Replacements in a minibinder against a bacterial GCN5 N-acetyltransferase

A glutamate on one strand of this bacterial GCN5 N-acetyltransferase puts a negative charge among the largely uncharged residues of the binding site. All structures and binding effects here are model predictions, not experimental findings.

Target sequence: MPIQPVIHTDNLLLRPFEISDSSRVKELAGDSKIAKTTLNVPHPYEDGMAELWINSHKDIFINKKGIIYAIIKKYSNELIGTVALMINNIHRKAELSYWIGVPYFNKGYCTESSKALIEYGFKELNLNKIYALCMDSNIGSYRVMEKIGMKYEGTRKQDVIKNGVPKDLKSYSILKEEFNKRR

Starting binder, 65 residues: DSFYFAMSKEFQRNFIQAIYEYAKSELEELEASGDTSPETQARIRRLRRLLRLFERFLRELEESQ

Backbone model:
């Protein structure tokens, strides 16, 4: 059985979620608009929901459909968010997604974790392309996408509903050859 | 707004579908066990409720096309 590896960065540990994380996941995902919009699953507020979410990650990894990480601050051992790739192996591409709890904004954690997962995706997962999406109004996400080396590639018109309103999603991407040139 | 990446409909569907399949498999195992204890019956009821929520969510994603 393949084992999901731990990834170390300067300030962070990326590890698989554990069942013991479920109460922390519920806390960070509470009534926060961020958790509702980024996880896009029935709220982990329901009894048993966070556990089911965490338990599904092993099969997703084993079947090569994705890889989901808890983001841990190394020295405090705090779980602060998640970063993930959802993989299409036929086309060797993956969608990058992340979510950071409100107290941890603007500290470079999203950039640091996303860079590490992108590197892992190109070096270890046989990916050719990694892409990410943000709403037009999310300037902070544009900044992160630029810092991780992605380039704008187009807009998905009215691709999601937020509070009953259709919203455009801008797509940014990085190709393996672009990643390798930066080395 | 916020520091997060939006998830595509494809990402959301694939992720929710995987959770749904795991929960469905767990429910089938519990039902096949024959265990009538109050604890197991409570888990079965919880899984049935959660599966209905996942089904509703998947339908909503399709209708938002």
């Amino acid at each position: 059985m393949p084992i999901q590896p731990v990834i170390h960065t300067d300030n962070l540990l990326l590890r698989p979620f554990e069942i013991s994380d479920s109460s922390r996941v519920k806390e960070l995902a509470g009534d926060s608009k961020i958790a509702k919009t980024t996880l896009n699953v029935p709220h982990p507020y329901e009894d048993g929901m966070a556990e089911l979410w965490i338990n599904s990650h092993k099969d997703i990894f084993i079947n090569k459909k994705g890889i989901i990480y808890a983001i841990i601050k190394k020295y405090s051992n705090e779980l602060i968010g998640t970063v993930a790739l959802m993989i299409n192996n036929i086309h060797r591409k993956a969608e990058l997604s992340y979510w950071i709890g409100v107290p941890y904004f603007n500290k470079g954690y999203c950039t640091e974790s996303s860079k590490a997962l992108i590197e892992y995706g190109f070096k270890e997962l046989n990916l050719n392309k990694i892409y990410a999406l943000c709403m037009d109004s999310n300037i902070g996400s544009y900044r992160v996408m630029e810092k991780i080396g992605m380039k704008y590639e187009g807009t998905r018109k009215q691709d999601v509903i937020k509070n009953g309103v259709p919203k455009d999603l801008k797509s940014y991407s990085i190709l393996k050859e672009e990643f390798n040139k930066r080395r | 707004d916020s520091f997060y990446f939006a998830m595509s409909k494809e990402f959301q569907r694939n992720f929710i579908q995987a959770i749904y399949e795991y929960a469905k498999s767990e429910l089938e195992e519990l039902e096949a066990s024959g265990d009538t204890s109050p604890e197991t019956q409570a888990r079965i009821r919880r899984l049935r409720r959660l599966l209905r929520l996942f089904e509703r969510f998947l339908r909503e994603l399709e209708e938002s096309q």

The binder's N-terminal loop lies by the target's strands, helix 1 runs past target Met86, Trp53 and Leu52, and helix 2 meets the target from Asn40 to Leu52. Each mutant is made from the parent, the best design so far, and every replacement is in the binder.

The first mutant combines Phe3 to Gln, Ile19 to Leu and Phe57 to Val, and is predicted to perform far worse than the parent. It has no reliable pose. In the parent, Phe3 rests on target Phe105, Ile19 on target Leu52 and Trp53, and Phe57 on target Asn40, Val41 and Pro42. Disturbing these hydrophobic contacts together may be too much.

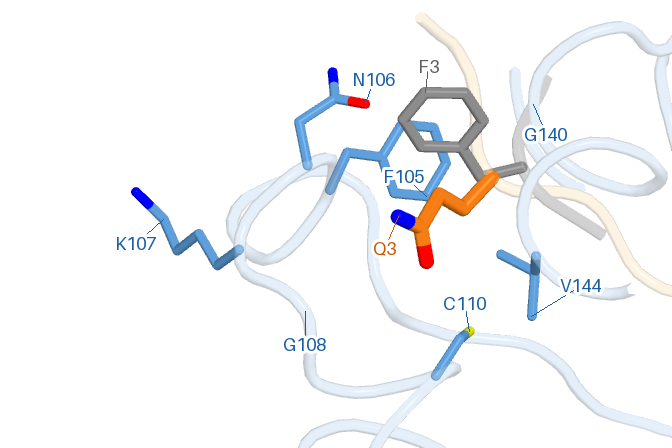
Phe3 to Gln near target Phe105, Cys110 and Val144, with the old side chain gray, the new one orange and target residues blue. Here and below, any dashes link polar atoms that lie close in one sampled model; some don't hold up in repeat predictions, and the text doesn't count them.

With Ser2 to Gln and Ser8 to Ala, the binder falls far short of the parent in predicted binding. Again the pose is uncertain. Ser2 only grazes the target, whereas Ser8 hydrogen bonds to target Glu95 through both backbone and side chain. Alanine has no hydroxyl, which makes position 8 the likelier cause.

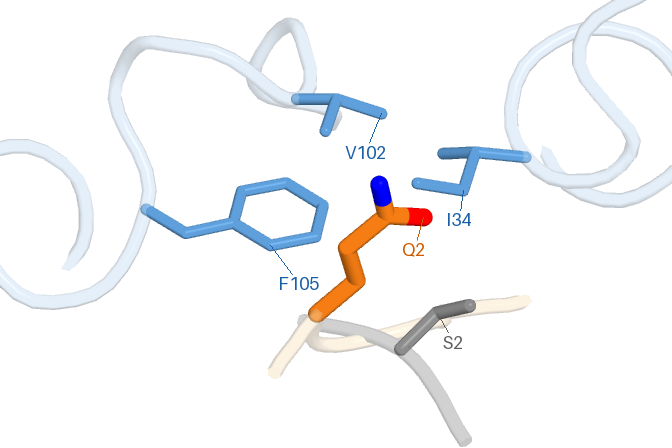
Ser2 to Gln, overlaid on the parent's pose, with target Ile34, Val102 and Phe105.

For Phe3 to Met, Ile16 to Phe and Phe57 to Tyr, the computed verdict is neutral. Met3 keeps target Phe105, adds Ile34 and pairs its backbone with target Ile100. Phe16 shifts from target Asn40 and Val41 to Val41 and Pro42, while Tyr57 retains only Pro42. The gains and losses may cancel.

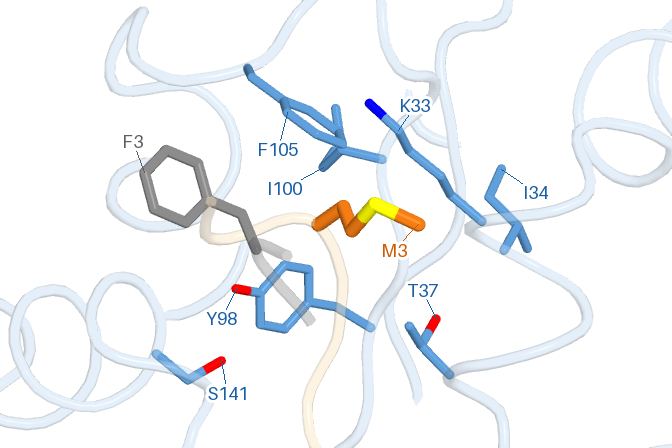
Phe3 to Met with target Ile34, Ile100 and Phe105.

Tyr4 to Leu with Ile19 to Met has essentially no predicted effect on binding. Leu4 trades target Thr37 and Met135 for Trp99, but keeps Ile34 and the hydrogen bond to target Asn138, which comes from the backbone and needs no ring. Met19 covers target Leu52 and Trp53 as isoleucine does.

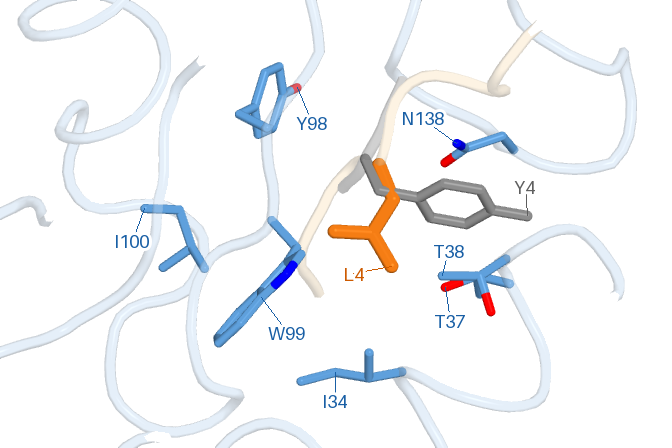
Tyr4 to Leu with target Ile34, Trp99 and Asn138.

The affinity expected from Tyr22 to Leu and Leu53 to Phe trails the parent's by a wide margin. No dependable pose emerges. The parent's Tyr22 spreads over target Leu52, Asn55 and Ser56, and its Leu53 touches target Glu46. Either losing the broad ring on helix 1 or crowding helix 2 with a new one could be responsible.

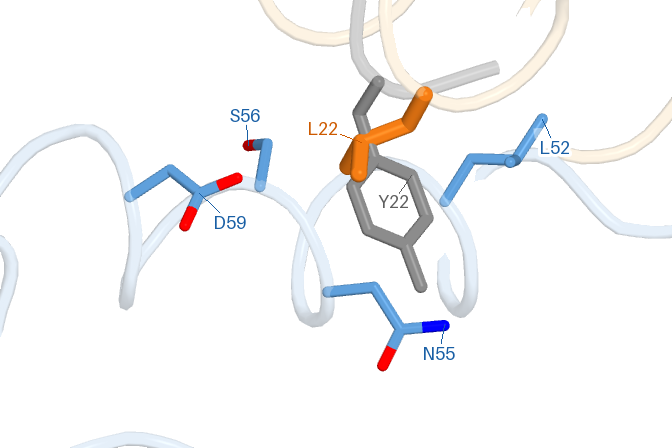
Tyr22 to Leu with target Leu52, Asn55 and Ser56.

Modeling suggests that with Tyr4 to His, Phe5 to Trp and Arg49 to Asp, the binder loses affinity. His4 barely reaches the target, and the bulkier Trp5 keeps target Ser97 and Tyr98 but exchanges Ser141 for Thr38 and Trp99. Asp49 cannot form arginine's salt bridge to target Glu46, and binder Arg46 also loses its bridge to target Asp47. An acid probably suits this acidic loop poorly, though the other replacements may share the cost.

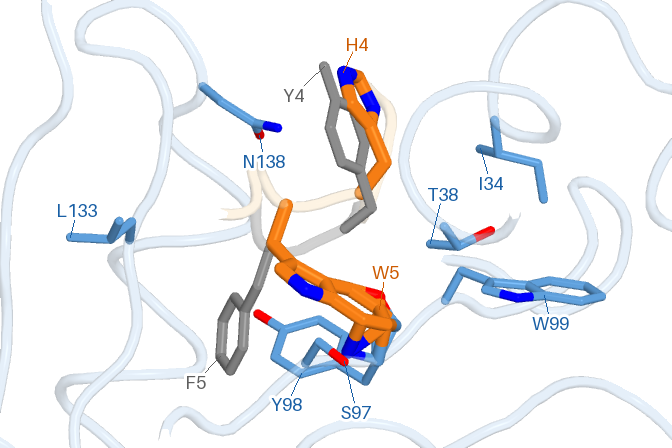
Phe5 to Trp and Tyr4 to His with target Thr38, Tyr98, Trp99 and Asn138.

The mutant with Ile19 to Met and Arg46 to Met is predicted to perform better than the parent. Met19 stays on target Leu52 and Trp53. Met46 gives up the salt bridge to target Asp47 and settles against target Gly48, as does binder Leu50. Glycine leaves backbone exposed, which a flexible nonpolar chain may cover well. Met19 appeared earlier in a neutral mutant, hinting at position 46 without isolating it. Both replacements carry forward.

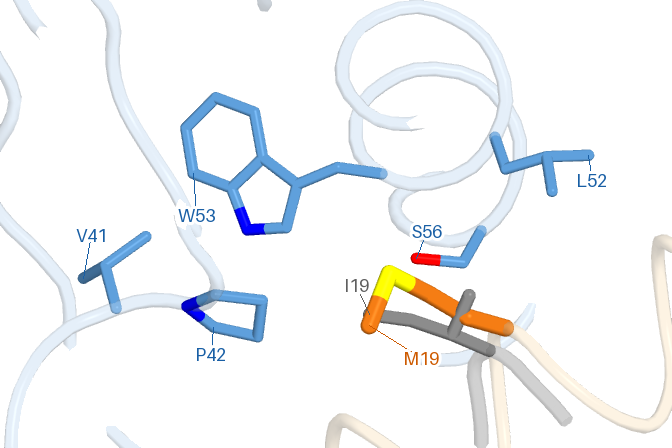
Ile19 to Met with target Leu52, Trp53 and Ser56.

Carrying Tyr4 to Phe and Ala18 to Leu, the binder roughly matches the parent in modeled binding. Leu18 extends from target Ile60 to Ser56 and Asp59. Phe4 leaves target Thr37, Trp99, Asn138 and Ser141 and pairs its backbone with target Tyr98, while binder Phe5 loses its packing on target Leu96 through Tyr98. The loop seems to shift without net benefit.

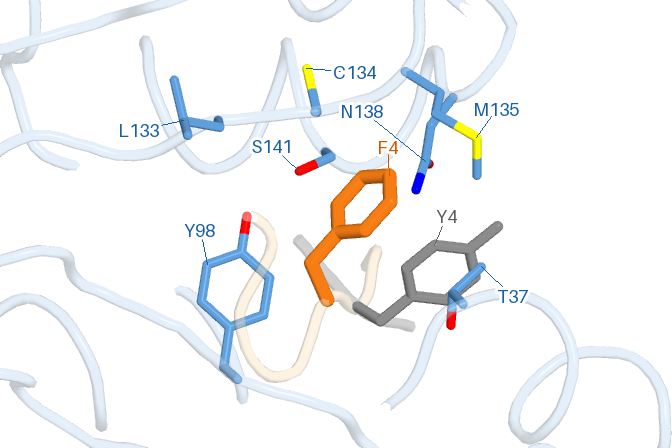
Tyr4 to Phe with target Thr37, Tyr98 and Asn138.

On Ser2 to Phe, Ala6 to Gly and Ser8 to Ala, the predicted verdict is strongly unfavorable. In this parent, Ser2 hydrogen bonds to target Tyr98, Asn138 and Ser141, whereas Phe2 only brushes the surface. The more flexible Gly6 loses alanine's packing and backbone pairing with target Leu133. Ala8 holds target Glu95 by its backbone alone. Both mutants with Ala8 fare badly, suggesting that the hydroxyl matters, although neither tests it separately.

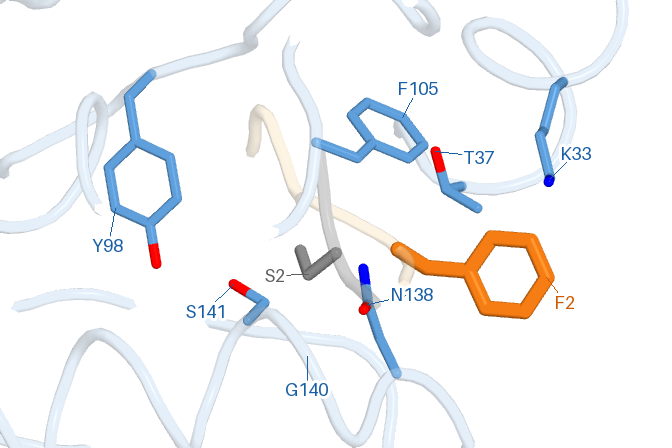
Ser2 to Phe with target Tyr98, Asn138, Gly140 and Ser141.

The computed effect of Ile16 to Leu with Leu50 to Tyr is favorable. Neither residue at position 16 holds a steady target contact. Tyr50 keeps leucine's packing on target Met49 and Leu52 and adds hydrogen bonds to target Glu46 and the backbone of Asp47. A ring tipped with a hydroxyl suits this border between hydrophobic and acidic surface, so Tyr50 is the likelier contributor. Binder Tyr22 also gains a hydrogen bond to target Asn55. This mutant becomes the parent.

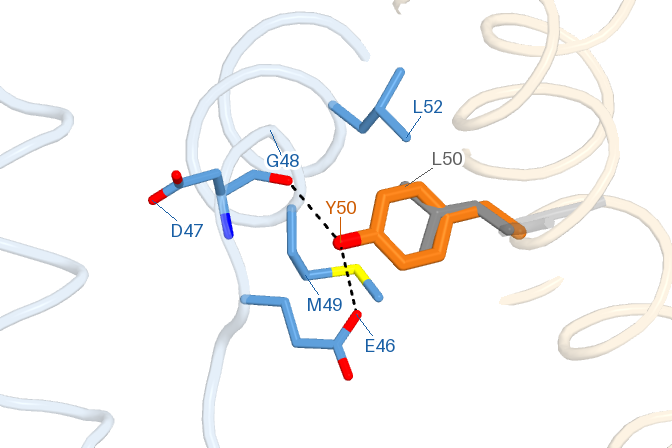
Leu50 to Tyr with target Glu46, Asp47, Met49 and Leu52.

With Asp1 to Tyr and Phe5 to Met, predicted affinity about equals the parent's. Position 1 hardly meets the target either way. Phe5 fills a pocket of target Leu96, Ser97, Tyr98, Ala132, Ser141, Val144 and Met145. Met5 misses Ser141 and Val144 but keeps the rest, including backbone pairing with Tyr98, so a ring appears optional.

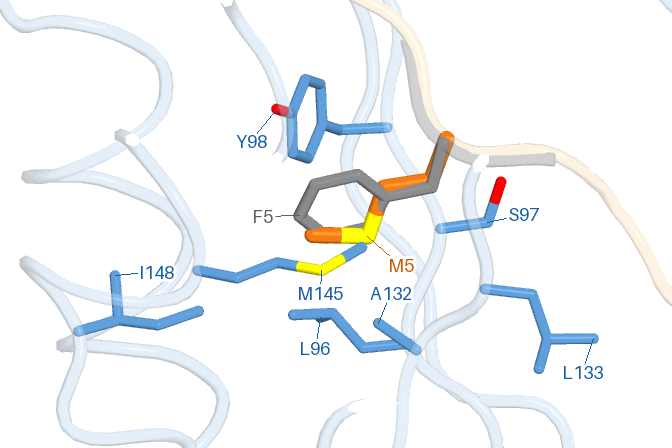
Phe5 to Met with target Leu96, Tyr98, Ala132 and Met145.

After Phe5 to Tyr and Met7 to His, the modeled binder retains its affinity. Tyr5 occupies much the same pocket, though without target Val144 or the backbone bond to Tyr98. His7 hydrogen bonds to target Ser97, which methionine only skims, and this may offset the loss.

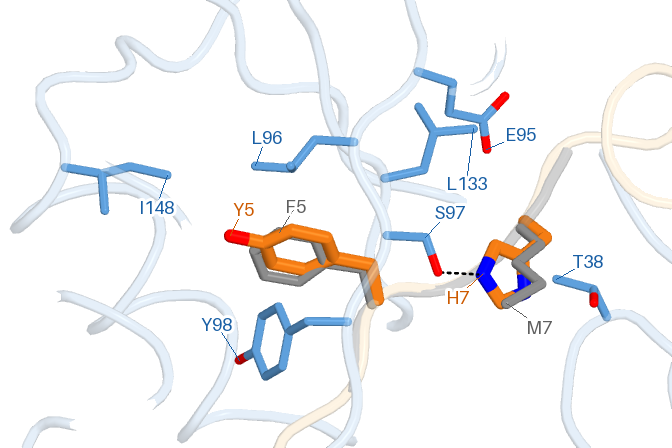
Phe5 to Tyr and Met7 to His with target Glu95, Ser97 and Tyr98.

The Phe11 to Asp and Leu47 to His mutant is expected to perform worse than the parent. Phe11 lies across target Met86, Glu95 and Ser97. Asp11 keeps Met86 but brings its negative charge close to Glu95, a likely repulsion. The more polar His47 also loses most of leucine's contact with target Leu52.

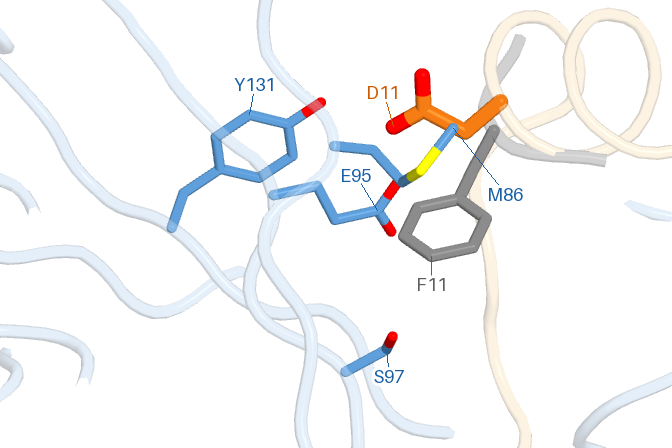
Phe11 to Asp with target Met86, Glu95 and Ser97.

Bearing Ala6 to Leu and Glu26 to His, the binder underperforms the parent in predicted binding. Leu6 preserves backbone pairing with target Leu133, but its side chain moves from that residue to target Met135 and Leu169. His26 loses glutamate's faint contact with target Leu52. These contacts do not clearly explain the decline.

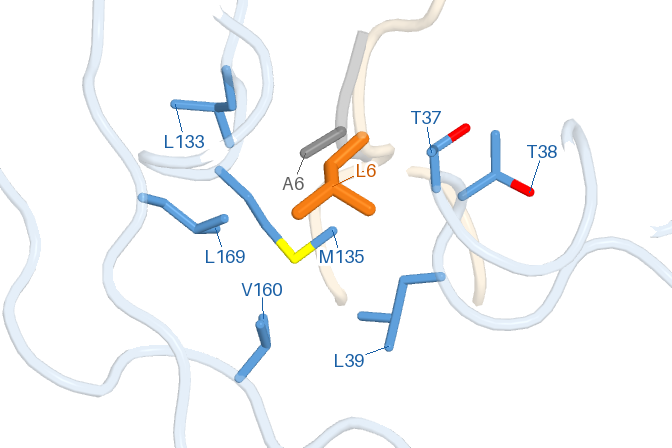
Ala6 to Leu with target Leu133, Met135 and Leu169.

For Phe5 to Leu, Phe15 to Trp and Phe54 to Tyr, the modeled verdict is unfavorable. Leu5 stays in the pocket without reaching target Ser141 or Val144. Trp15 keeps target Trp53 and Met86 but loses His57 and Ile60. Tyr54 moves from target Met49 and Leu52 to Pro42, and binder Met19 also leaves Leu52. Thinner coverage of that hydrophobic patch is a plausible cause.

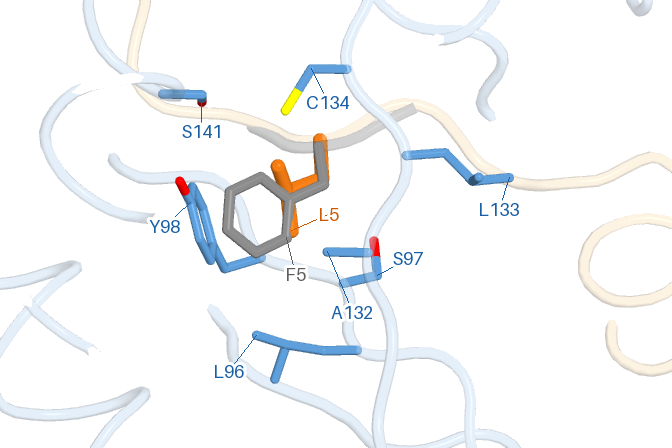
Phe5 to Leu with target Leu96, Tyr98, Ala132 and Ser141.

Phe5 to Leu, this time with Ala23 to Leu, has an adverse predicted effect. Leu23 touches target Leu52 as alanine does, but binder Met19 and Tyr22 lose that residue and binder Met46 leaves target Gly48, so the added bulk may prop the helices away. Leu5 recurs in weaker mutants, yet it has the same partners as the tolerated Met5, so contacts alone cannot establish its role.

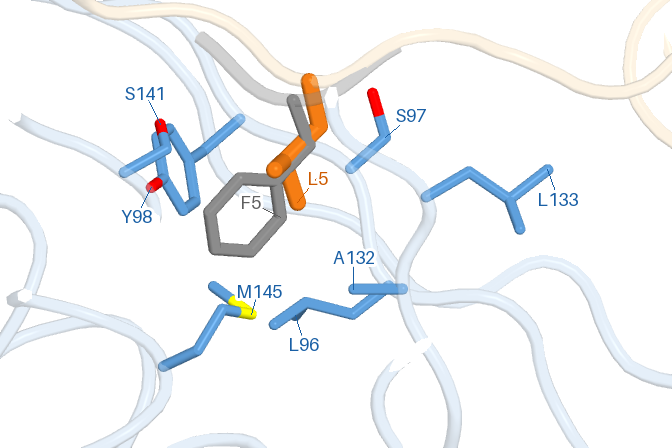
Phe5 to Leu with target Leu96, Ser97, Tyr98 and Met145.

The computed affinity with Phe3 to Glu and Phe11 to Tyr is about level with the parent's. Glu3 still lies on target Phe105, adds Tyr98 and hydrogen bonds to the backbone of target Asn106, so this spot apparently accepts a polar residue. Tyr11 keeps phenylalanine's partners and adds a hydrogen bond to target Ser97, with no evident gain.

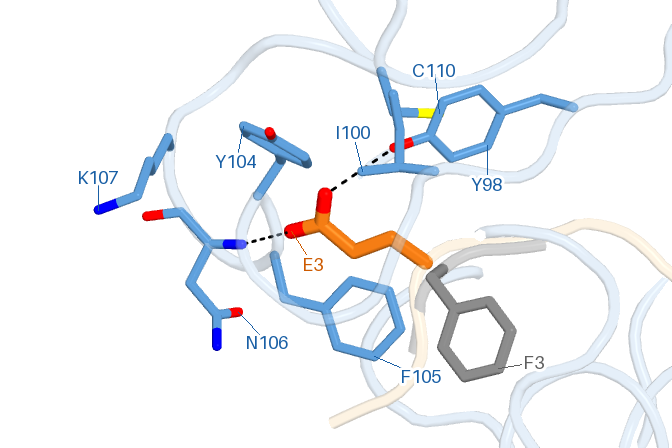
Phe3 to Glu with target Tyr98, Phe105 and Asn106.

Modeling suggests that with Ser2 to Met, Phe11 to Ser and Phe15 to Leu, the binder gains affinity. Ser2 is only loosely engaged in this parent, whereas Met2 rests on target Gly140 and bonds through its backbone to target Ser141. Ser11 keeps target Met86 and hydrogen bonds to Glu95, offering a neutral donor where aspartate offered a like charge. Leu15 retains only target Trp53, and binder Glu10 gains a hydrogen bond to target Asn88. The new polar contacts may outweigh the lost rings, but no replacement can be credited alone. All three are kept.

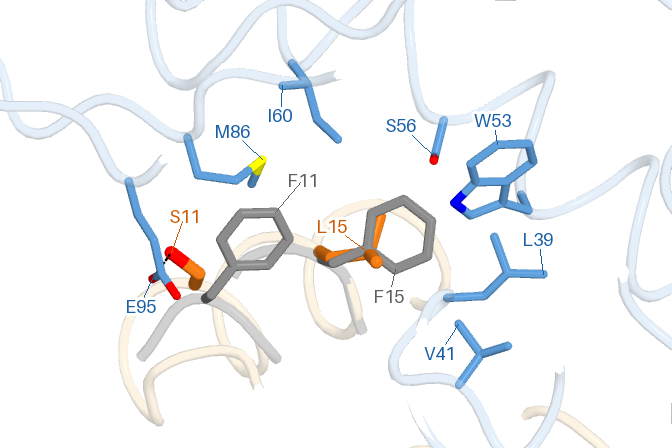
Phe15 to Leu and Phe11 to Ser with target Trp53, Ile60, Met86 and Glu95.

This last mutant is the best design overall, predicted to bind far better than the start and with a confidently modeled interface. It carries Met2, Ser11, Leu15, Leu16, Met19, Met46 and Tyr50.

Final binder: DMFYFAMSKESQRNLLQAMYEYAKSELEELEASGDTSPETQARIRMLRRYLRLFERFLRELEESQ

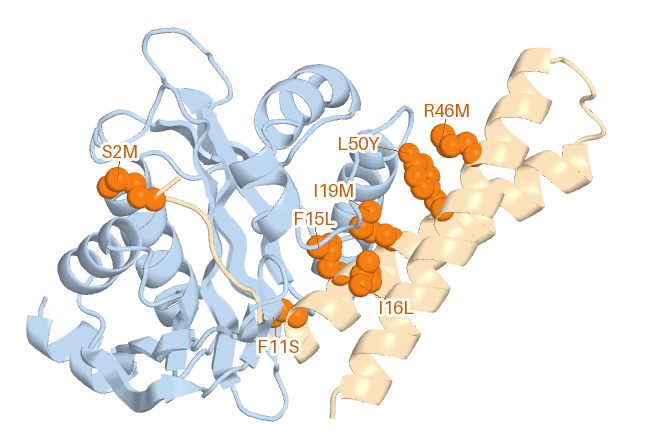
The final complex, with the target pale blue, the binder pale orange and the side chains that differ from the start as orange spheres.

Along the binder's loop, the predictions favor backbone hydrogen bonds to target Ser141, Asn138 and Glu95, with Phe5 in the pocket by target Tyr98 and Met145. Methionine or tyrosine can stand in at position 5, while positions 3 and 4 accept some variety. Target Glu95 appears to want neutral hydroxyls, supplied by Ser8 and Ser11.

On the helices, the predictions favor nonpolar cover for target Trp53, Leu52 and Met49, from binder Leu15, Met19, Tyr22, a small Ala23, Leu47 and Phe54. At the target's acidic loop they favor binder Arg49 against Glu46, Tyr50 hydrogen bonding to the Asp47 backbone, and Met46 over Gly48.

Since every mutant combines replacements, the cautions are inferences. The predictions argue against acids facing target Glu95 or Glu46, removing the Ser8 hydroxyl, leucine or tryptophan at position 5, glycine or leucine in place of Ala6, and changes that draw the helices off target Leu52.